The target is a polymerase nucleotidyl transferase domain-containing protein from Campylobacterota, and the sequence used may be just one domain of it. The site is mostly helical, with a hydrophobic surface bordered by polar and charged side chains. The binder is a 121-residue nanobody.

Target sequence: MKDLFLLNTLKTLKPLLQKDGFIIDGVFGSYARDENTLQSDVDILYHLDDIFYSKYVGFTGFKKLDEIKKTISDSLGKKIDLAPKNNLSKTAQKYILSEVVYV

Starting nanobody: QVQLQESGGGLVQPGGSLRLSCAASGRTSNALMPSWFRQAPGKEREFVAVAYVADGSTFYADSVQGRFTVSRDDAKNTVYLQMNSLKPEDTAVYYCAILIKRRGETPKMYWGQGTQVTVSA

Predicted complex (target, then binder):
Amino acid sequence: MKDLFLLNTLKTLKPLLQKDGFIIDGVFGSYARDENTLQSDVDILYHLDDIFYSKYVGFTGFKKLDEIKKTISDSLGKKIDLAPKNNLSKTAQKYILSEVVYV
Amino acid sequence: QVQLQESGGGLVQPGGSLRLSCAASGRTSNALMPSWFRQAPGKEREFVAVAYVADGSTFYADSVQGRFTVSRDDAKNTVYLQMNSLKPEDTAVYYCAILIKRRGETPKMYWGQGTQVTVSA
Repeated sequence: MKDLFLLNTLKTLKPLLQKDGFIIDGVFGSYARDENTLQSDVDILYHLDDIFYSKYVGFTGFKKLDEIKKTISDSLGKKIDLAPKNNLSKTAQKYILSEVVYV
Repeated sequence: QVQLQESGGGLVQPGGSLRLSCAASGRTSNALMPSWFRQAPGKEREFVAVAYVADGSTFYADSVQGRFTVSRDDAKNTVYLQMNSLKPEDTAVYYCAILIKRRGETPKMYWGQGTQVTVSA
């Protein structure tokens, strides 16, 4: 992955979001394969830990995920897609994890 | 409340230089990754430059690498963008932004109002 701004921005965000139990795992898709354009969305792999579930019960969890998505998107100046690691099918997990650039 | 105000934009000929300033006011002592973005008419906003506070590293969009320099004056809560060798394709509204993390809140980007830079013969 050649986009150092993307990588370093996610490295900055990771410890900040981890405090709320949102764990950025890495980047996959066109940015990970260096096939991105200026219009490409950024595909981000994440998972939630017990801190998140203890803090954000029910509907509050959806609102927090929306806030986090906006923060990441604003920080990058790009549209993003969040993919939860623990909800992947076995097939999707194999292909995504084979290309993911971990942060 | 955090407010950002850009200044230093204007009209300049190709090959010229401008220095943009972004003054931050309000509670900004924990500001992270001061950055510059720009938006030309009819285009989406794009990244220009960033200064990471933690390690002092800087990154630039390929289109401005070697011509633009981002810097900070922490005592004045100000971030700068020195723009040299300006080209017509640099014409845009330039926005500064900072990321702020407050305890118990999601980190948030704050944006300035923008300053127009026009590069034309």

All structures here are predicted, and effects on binding are computed from them rather than measured. Residues are numbered sequentially along each chain, not by an antibody scheme.

The nanobody's CDR1 and CDR2 loops lie along the target's first helix, between Leu4 and Leu16, while CDR3 reaches from that helix to another spanning Lys64 to Leu76. The starting design is the first lead.

## Position 107

Leucine in place of Pro107 in CDR3 is predicted to impair binding. The proline rests against the target's Leu16 and Leu17 and makes a backbone hydrogen bond to Thr71. Leucine keeps all of these, so the contacts do not explain the decline; proline's rigidity may help shape the loop.

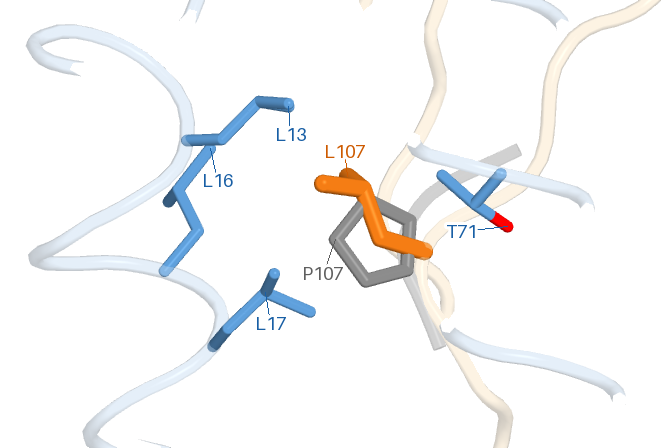
Leucine in place of Pro107 near target Leu16, Leu17 and Thr71, with the old side chain gray, the new one orange and target residues blue. Dashes in these pictures mark polar contacts in a single prediction; a bond that most other predictions lack is treated as absent in the text.

## Position 54

Glutamate in place of Ala54 leaves predicted binding about the same. Neither side chain makes a lasting contact from this CDR2 position, so the added charge probably faces solvent. The lead keeps alanine.

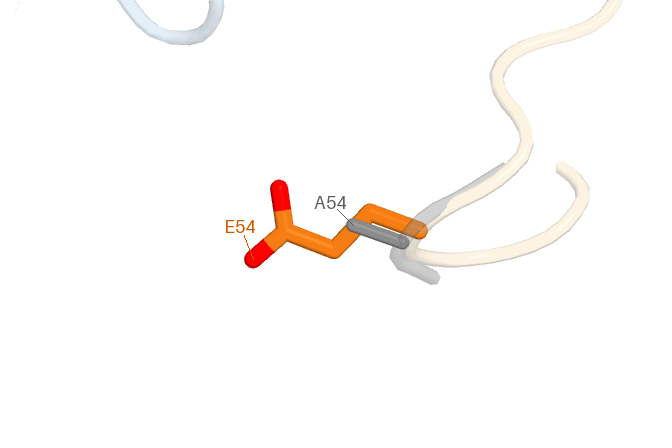
Glutamate in place of Ala54, with no target residue close enough to draw.

## Positions 33 and 99

A variant with threonine in place of Met33 and histidine in place of Leu99 is predicted to bind far more weakly. In the lead, Met33 of CDR1 touches the target's Thr9, and Leu99 of CDR3 meets its Leu13. The variant cannot be placed reliably on the target. Both substitutions make a hydrophobic position more polar, and either could be responsible.

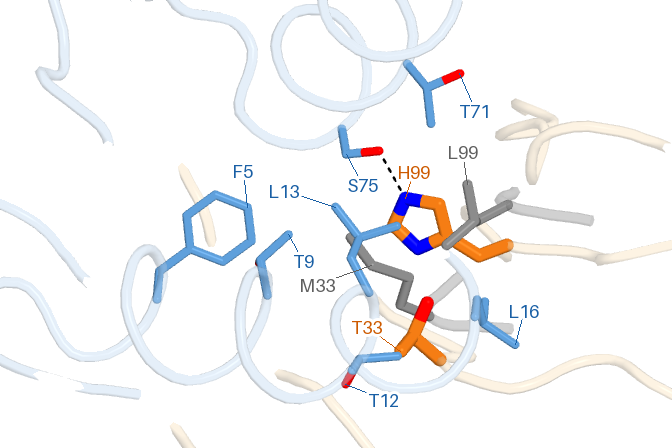
Threonine in place of Met33 and histidine in place of Leu99, near target Thr9 and Leu13.

## Positions 59 and 106

Isoleucine in place of both Phe59 and Thr106 is predicted to improve binding. In CDR2, Ile59 keeps the contacts with target Leu4 and Asn8 and adds Phe5. In CDR3, Ile106 gives up threonine's hydrogen bonds to target Lys64 and Glu67, still lies against Glu67 and Ile68, and reaches Leu17. Added hydrophobic contact may outweigh the lost bonds, though this variant cannot apportion the credit. It becomes the current lead.

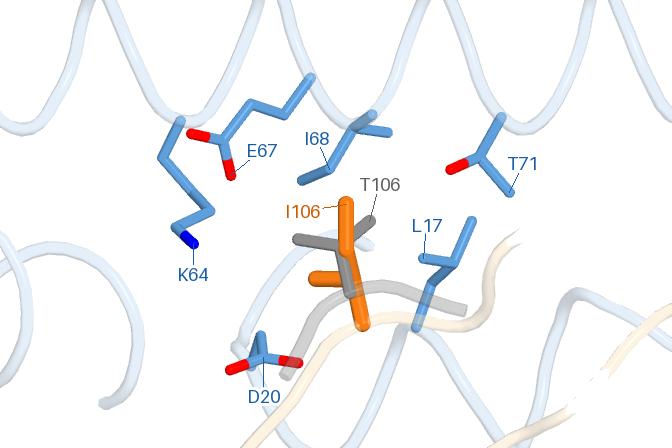
Isoleucine in place of Thr106, among target Leu17, Lys64, Glu67 and Ile68.

## Position 32

With tyrosine in place of Leu32 in CDR1, the nanobody is predicted to bind more tightly. Leucine touches only the target's Leu16, whereas the ring also covers Thr12. CDR3 adjusts too: Lys101 gains contact with target Lys19 and a salt bridge to Asp20, and Ile106 exchanges Leu17 for Asp20. The benefit may therefore be partly indirect. Tyr32 is carried forward.

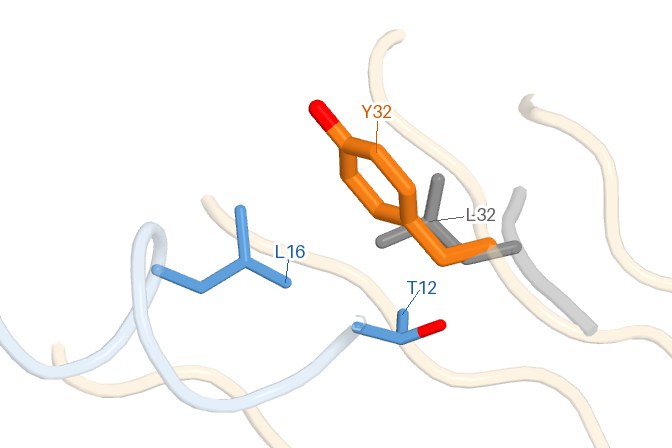
Tyrosine in place of Leu32, beside target Thr12 and Leu16.

## Positions 33 and 101

Phenylalanine in place of Met33, together with tyrosine in place of Lys101, is predicted to impair binding severely. In the current lead, Met33 sits between target Thr9 and Ser75, while Lys101 lies along Leu16 and Lys19 and pairs with Asp20. No dependable binding mode emerges for the variant. Tyrosine cannot form the salt bridge, and phenylalanine may crowd the space methionine fills, but the two effects are not separated.

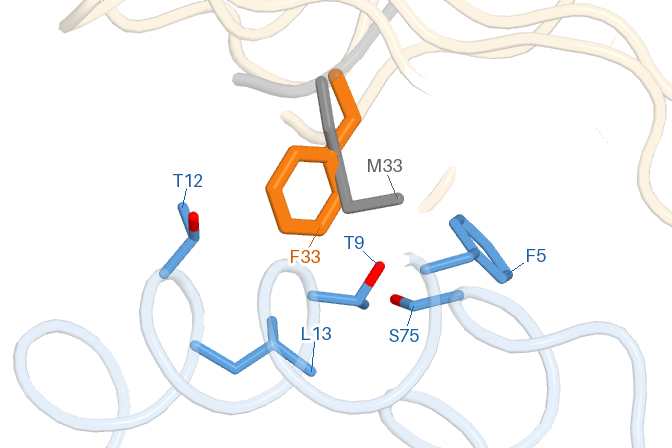
Phenylalanine in place of Met33, near target Thr9, Thr12 and Ser75.

## Position 107 again

Histidine in place of Pro107 is predicted to make binding much weaker. The backbone bond to target Thr71 and the contact with Leu16 survive, but packing against Leu17 and Thr71 goes. The nanobody's Tyr32, Leu99 and Lys101 each lose a contact as well. Like the leucine result, this suggests that the position suits a compact, rigid residue, and histidine's polarity may be a further burden beside the target's leucines.

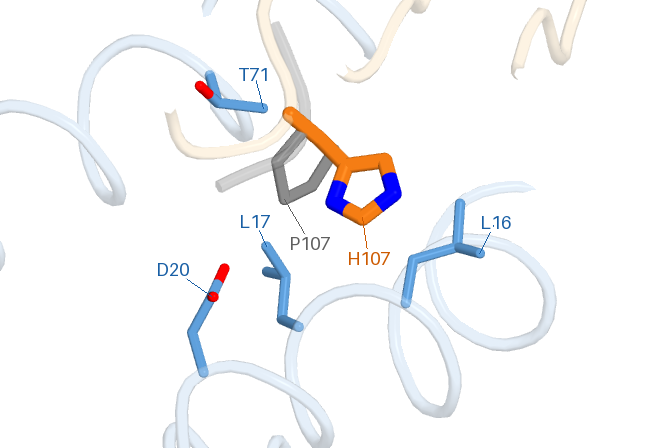
Histidine in place of Pro107, near target Leu16, Leu17 and Thr71.

## Positions 32 and 52

Combining tryptophan in place of Tyr32 with aspartate in place of Tyr52 gives a variant predicted to bind more weakly. Trp32 still covers target Thr12 and Leu16. Tyr52 of CDR2 lies against target Asn8 and Thr9 and hydrogen-bonds to Thr9 and the backbone at Phe5 and Thr9, whereas the short aspartate holds no contact. Neighboring residues find new contacts, apparently without compensating. The loss of Tyr52 is the likelier cause.

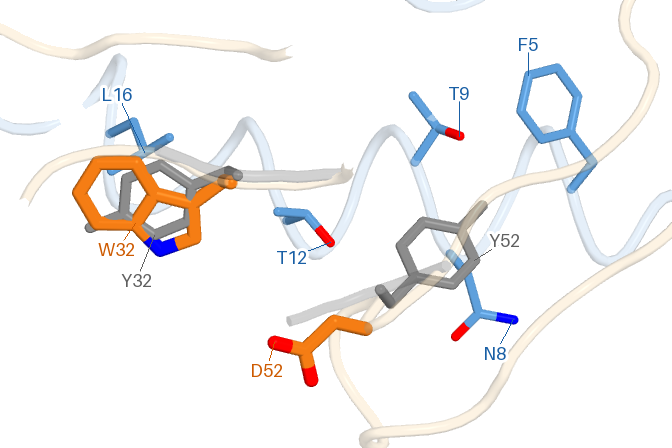
Tryptophan in place of Tyr32 and aspartate in place of Tyr52, along target Phe5, Asn8, Thr9, Thr12 and Leu16.

## Position 32 again

Proline in place of Tyr32 is predicted to impair binding greatly, and the nanobody's position on the target becomes uncertain. Proline probably cannot span the target's Thr12 and Leu16 as tyrosine does, and its constrained backbone may distort CDR1.

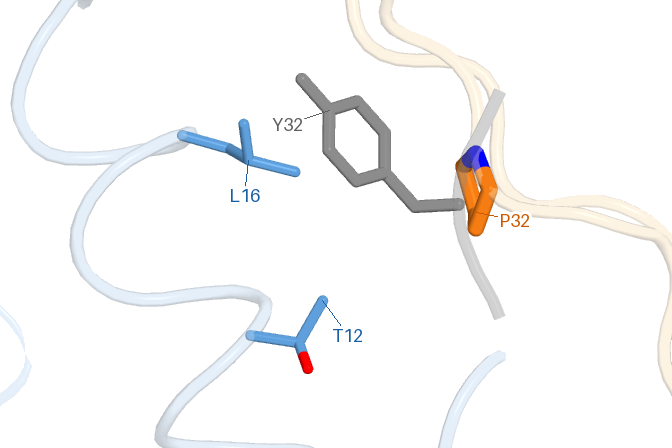
Proline in place of Tyr32, laid onto the earlier design's pose beside target Thr12 and Leu16.

## Position 109

Phenylalanine in place of Met109 makes little difference to predicted binding. Both side chains lie against the target's Asp74 and Ser75, so this CDR3 position seems to accept a chain or a ring. Methionine stays.

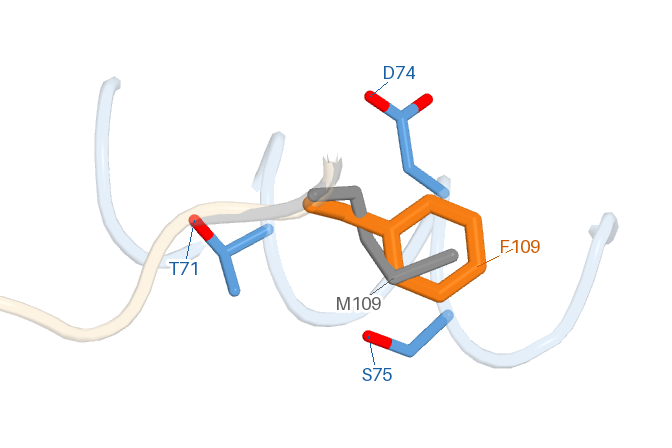
Phenylalanine in place of Met109, beside target Asp74 and Ser75.

## Position 106

The variant with asparagine in place of Ile106 is predicted to bind more weakly. Isoleucine nestles among target Asp20, Lys64, Glu67 and Ile68. Asparagine hydrogen-bonds to Lys64 and Glu67 but packs only against Lys64, and the nanobody's Lys101 loses its salt bridge and its contact with Lys19. Despite the surrounding charges, nonpolar bulk seems more useful here than hydrogen bonds.

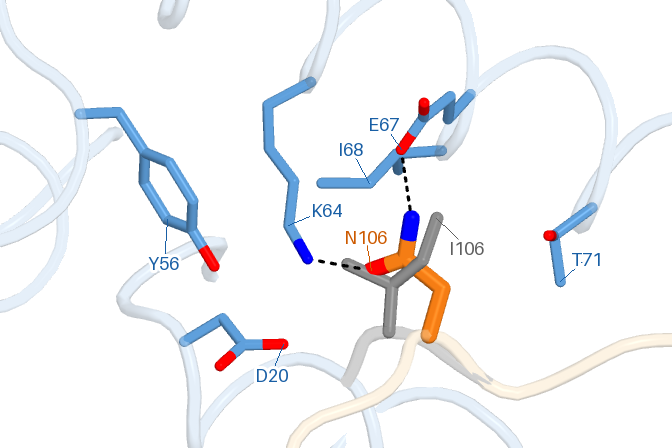
Asparagine in place of Ile106, among target Asp20, Lys64, Glu67 and Ile68.

## Positions 31 and 106

Arginine in place of Ala31, with threonine in place of Ile106, is predicted to impair binding sharply. Position 31 in CDR1 makes no lasting contact either way. Threonine offers only a hydrogen bond to target Lys64; Lys101 again loses its salt bridge, and Tyr32 leaves target Thr12. The resemblance to the asparagine variant implicates position 106, although arginine may contribute.

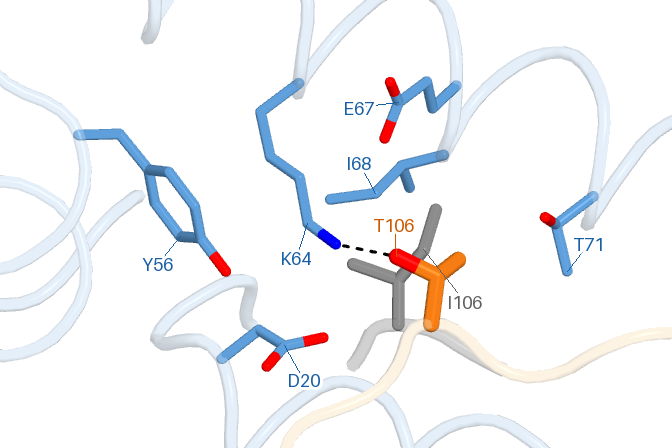
Threonine in place of Ile106, among target Asp20, Lys64, Glu67 and Ile68.

## Position 34

Methionine in place of Pro34 is predicted to improve binding. Neither residue has a stable contact with the target, but the neighbors shift: Met33 leaves target Ser75 and takes over Thr12 from Tyr32. The effect is presumably indirect, perhaps because removing proline lets CDR1 settle differently. This variant becomes the current lead.

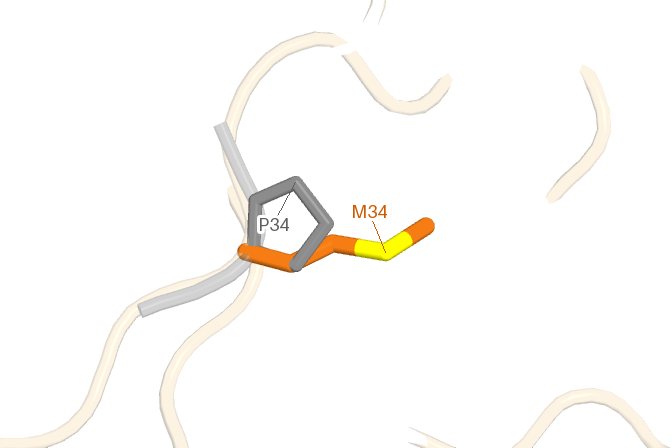
Methionine in place of Pro34, with no target residue near enough to draw.

## Position 33

Predicted binding is essentially unchanged by isoleucine in place of Met33. It keeps the contact with target Thr12 and drops the one with Thr9, suggesting some latitude among aliphatic side chains. The lead retains methionine.

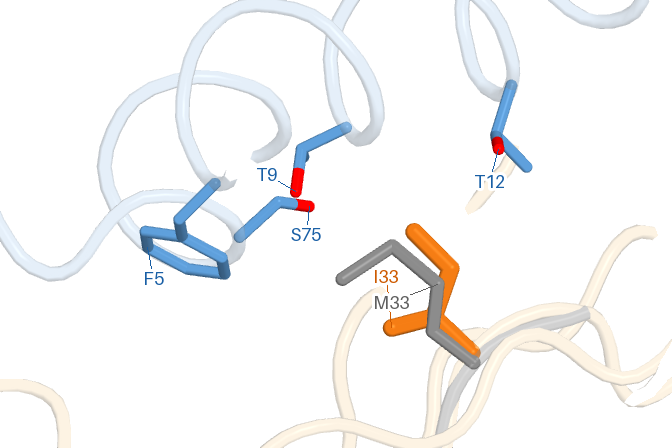
Isoleucine in place of Met33, near target Thr9 and Thr12.

## A two-ring side chain at 32

Tryptophan in place of Tyr32, now alone, is predicted to bind about as well as the current lead and is not adopted. Both residues touch only the target's Leu16. Although the lead has since changed, this supports attributing the earlier paired variant's decline to Asp52.

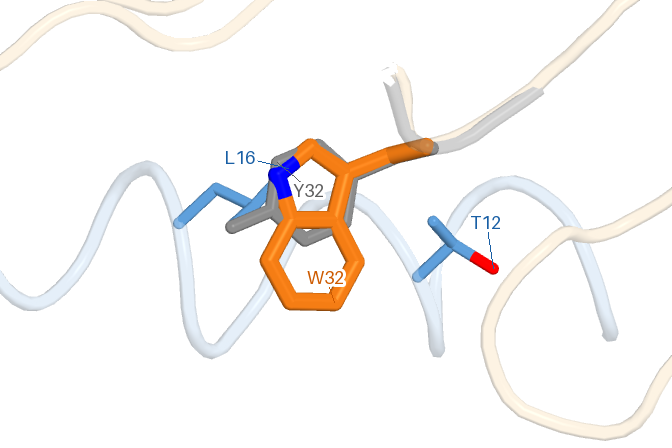
Tryptophan in place of Tyr32, beside target Thr12 and Leu16.

## A phenyl ring at 32

Phenylalanine in place of Tyr32 has no appreciable effect on predicted binding. The ring still rests on the target's Leu16, so the hydroxyl appears dispensable. The lead keeps tyrosine.

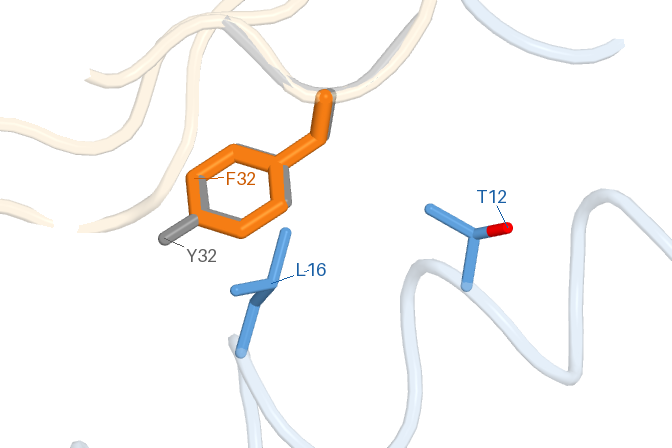
Phenylalanine in place of Tyr32, beside target Thr12 and Leu16.

## The final design

The best design carries tyrosine in place of Leu32, methionine in place of Pro34, and isoleucine in place of Phe59 and Thr106. It is predicted to bind far more tightly than the starting nanobody, with a confidently modelled interface.

Final nanobody: QVQLQESGGGLVQPGGSLRLSCAASGRTSNAYMMSWFRQAPGKEREFVAVAYVADGSTIYADSVQGRFTVSRDDAKNTVYLQMNSLKPEDTAVYYCAILIKRRGEIPKMYWGQGTQVTVSA

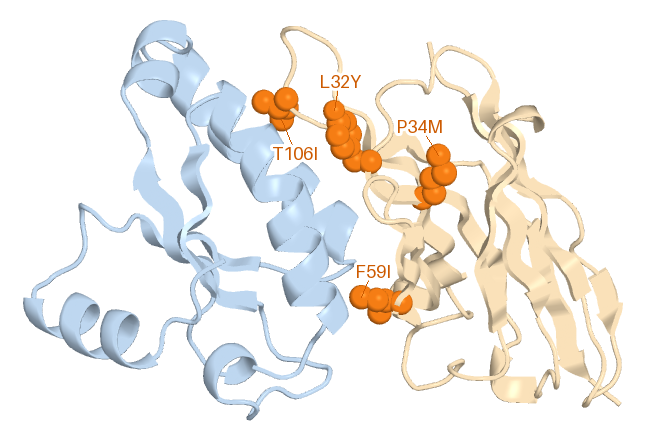
The final complex, with the target pale blue, the nanobody pale orange and side chains that differ from the start as orange spheres.

Along the target's first helix, the predictions favor an aromatic ring at nanobody position 32 over Leu16, methionine or isoleucine at 33, and methionine over proline at 34. They also favor keeping Tyr52 for its packing and hydrogen bonds. Ile59 and Leu99 supply hydrophobic contacts, and Lys101 pairs with target Asp20, though none was changed alone. Nanobody Phe37, Phe47, Val50 and Trp111 also contact the target but remain untested.

Toward the other helix, the predictions favor nonpolar isoleucine at 106 and proline at 107, with either methionine or phenylalanine at 109. They argue against proline at 32, leucine or histidine at 107, and probably aspartate at 52, and against trading the packing at 106 for a small polar side chain's hydrogen bonds.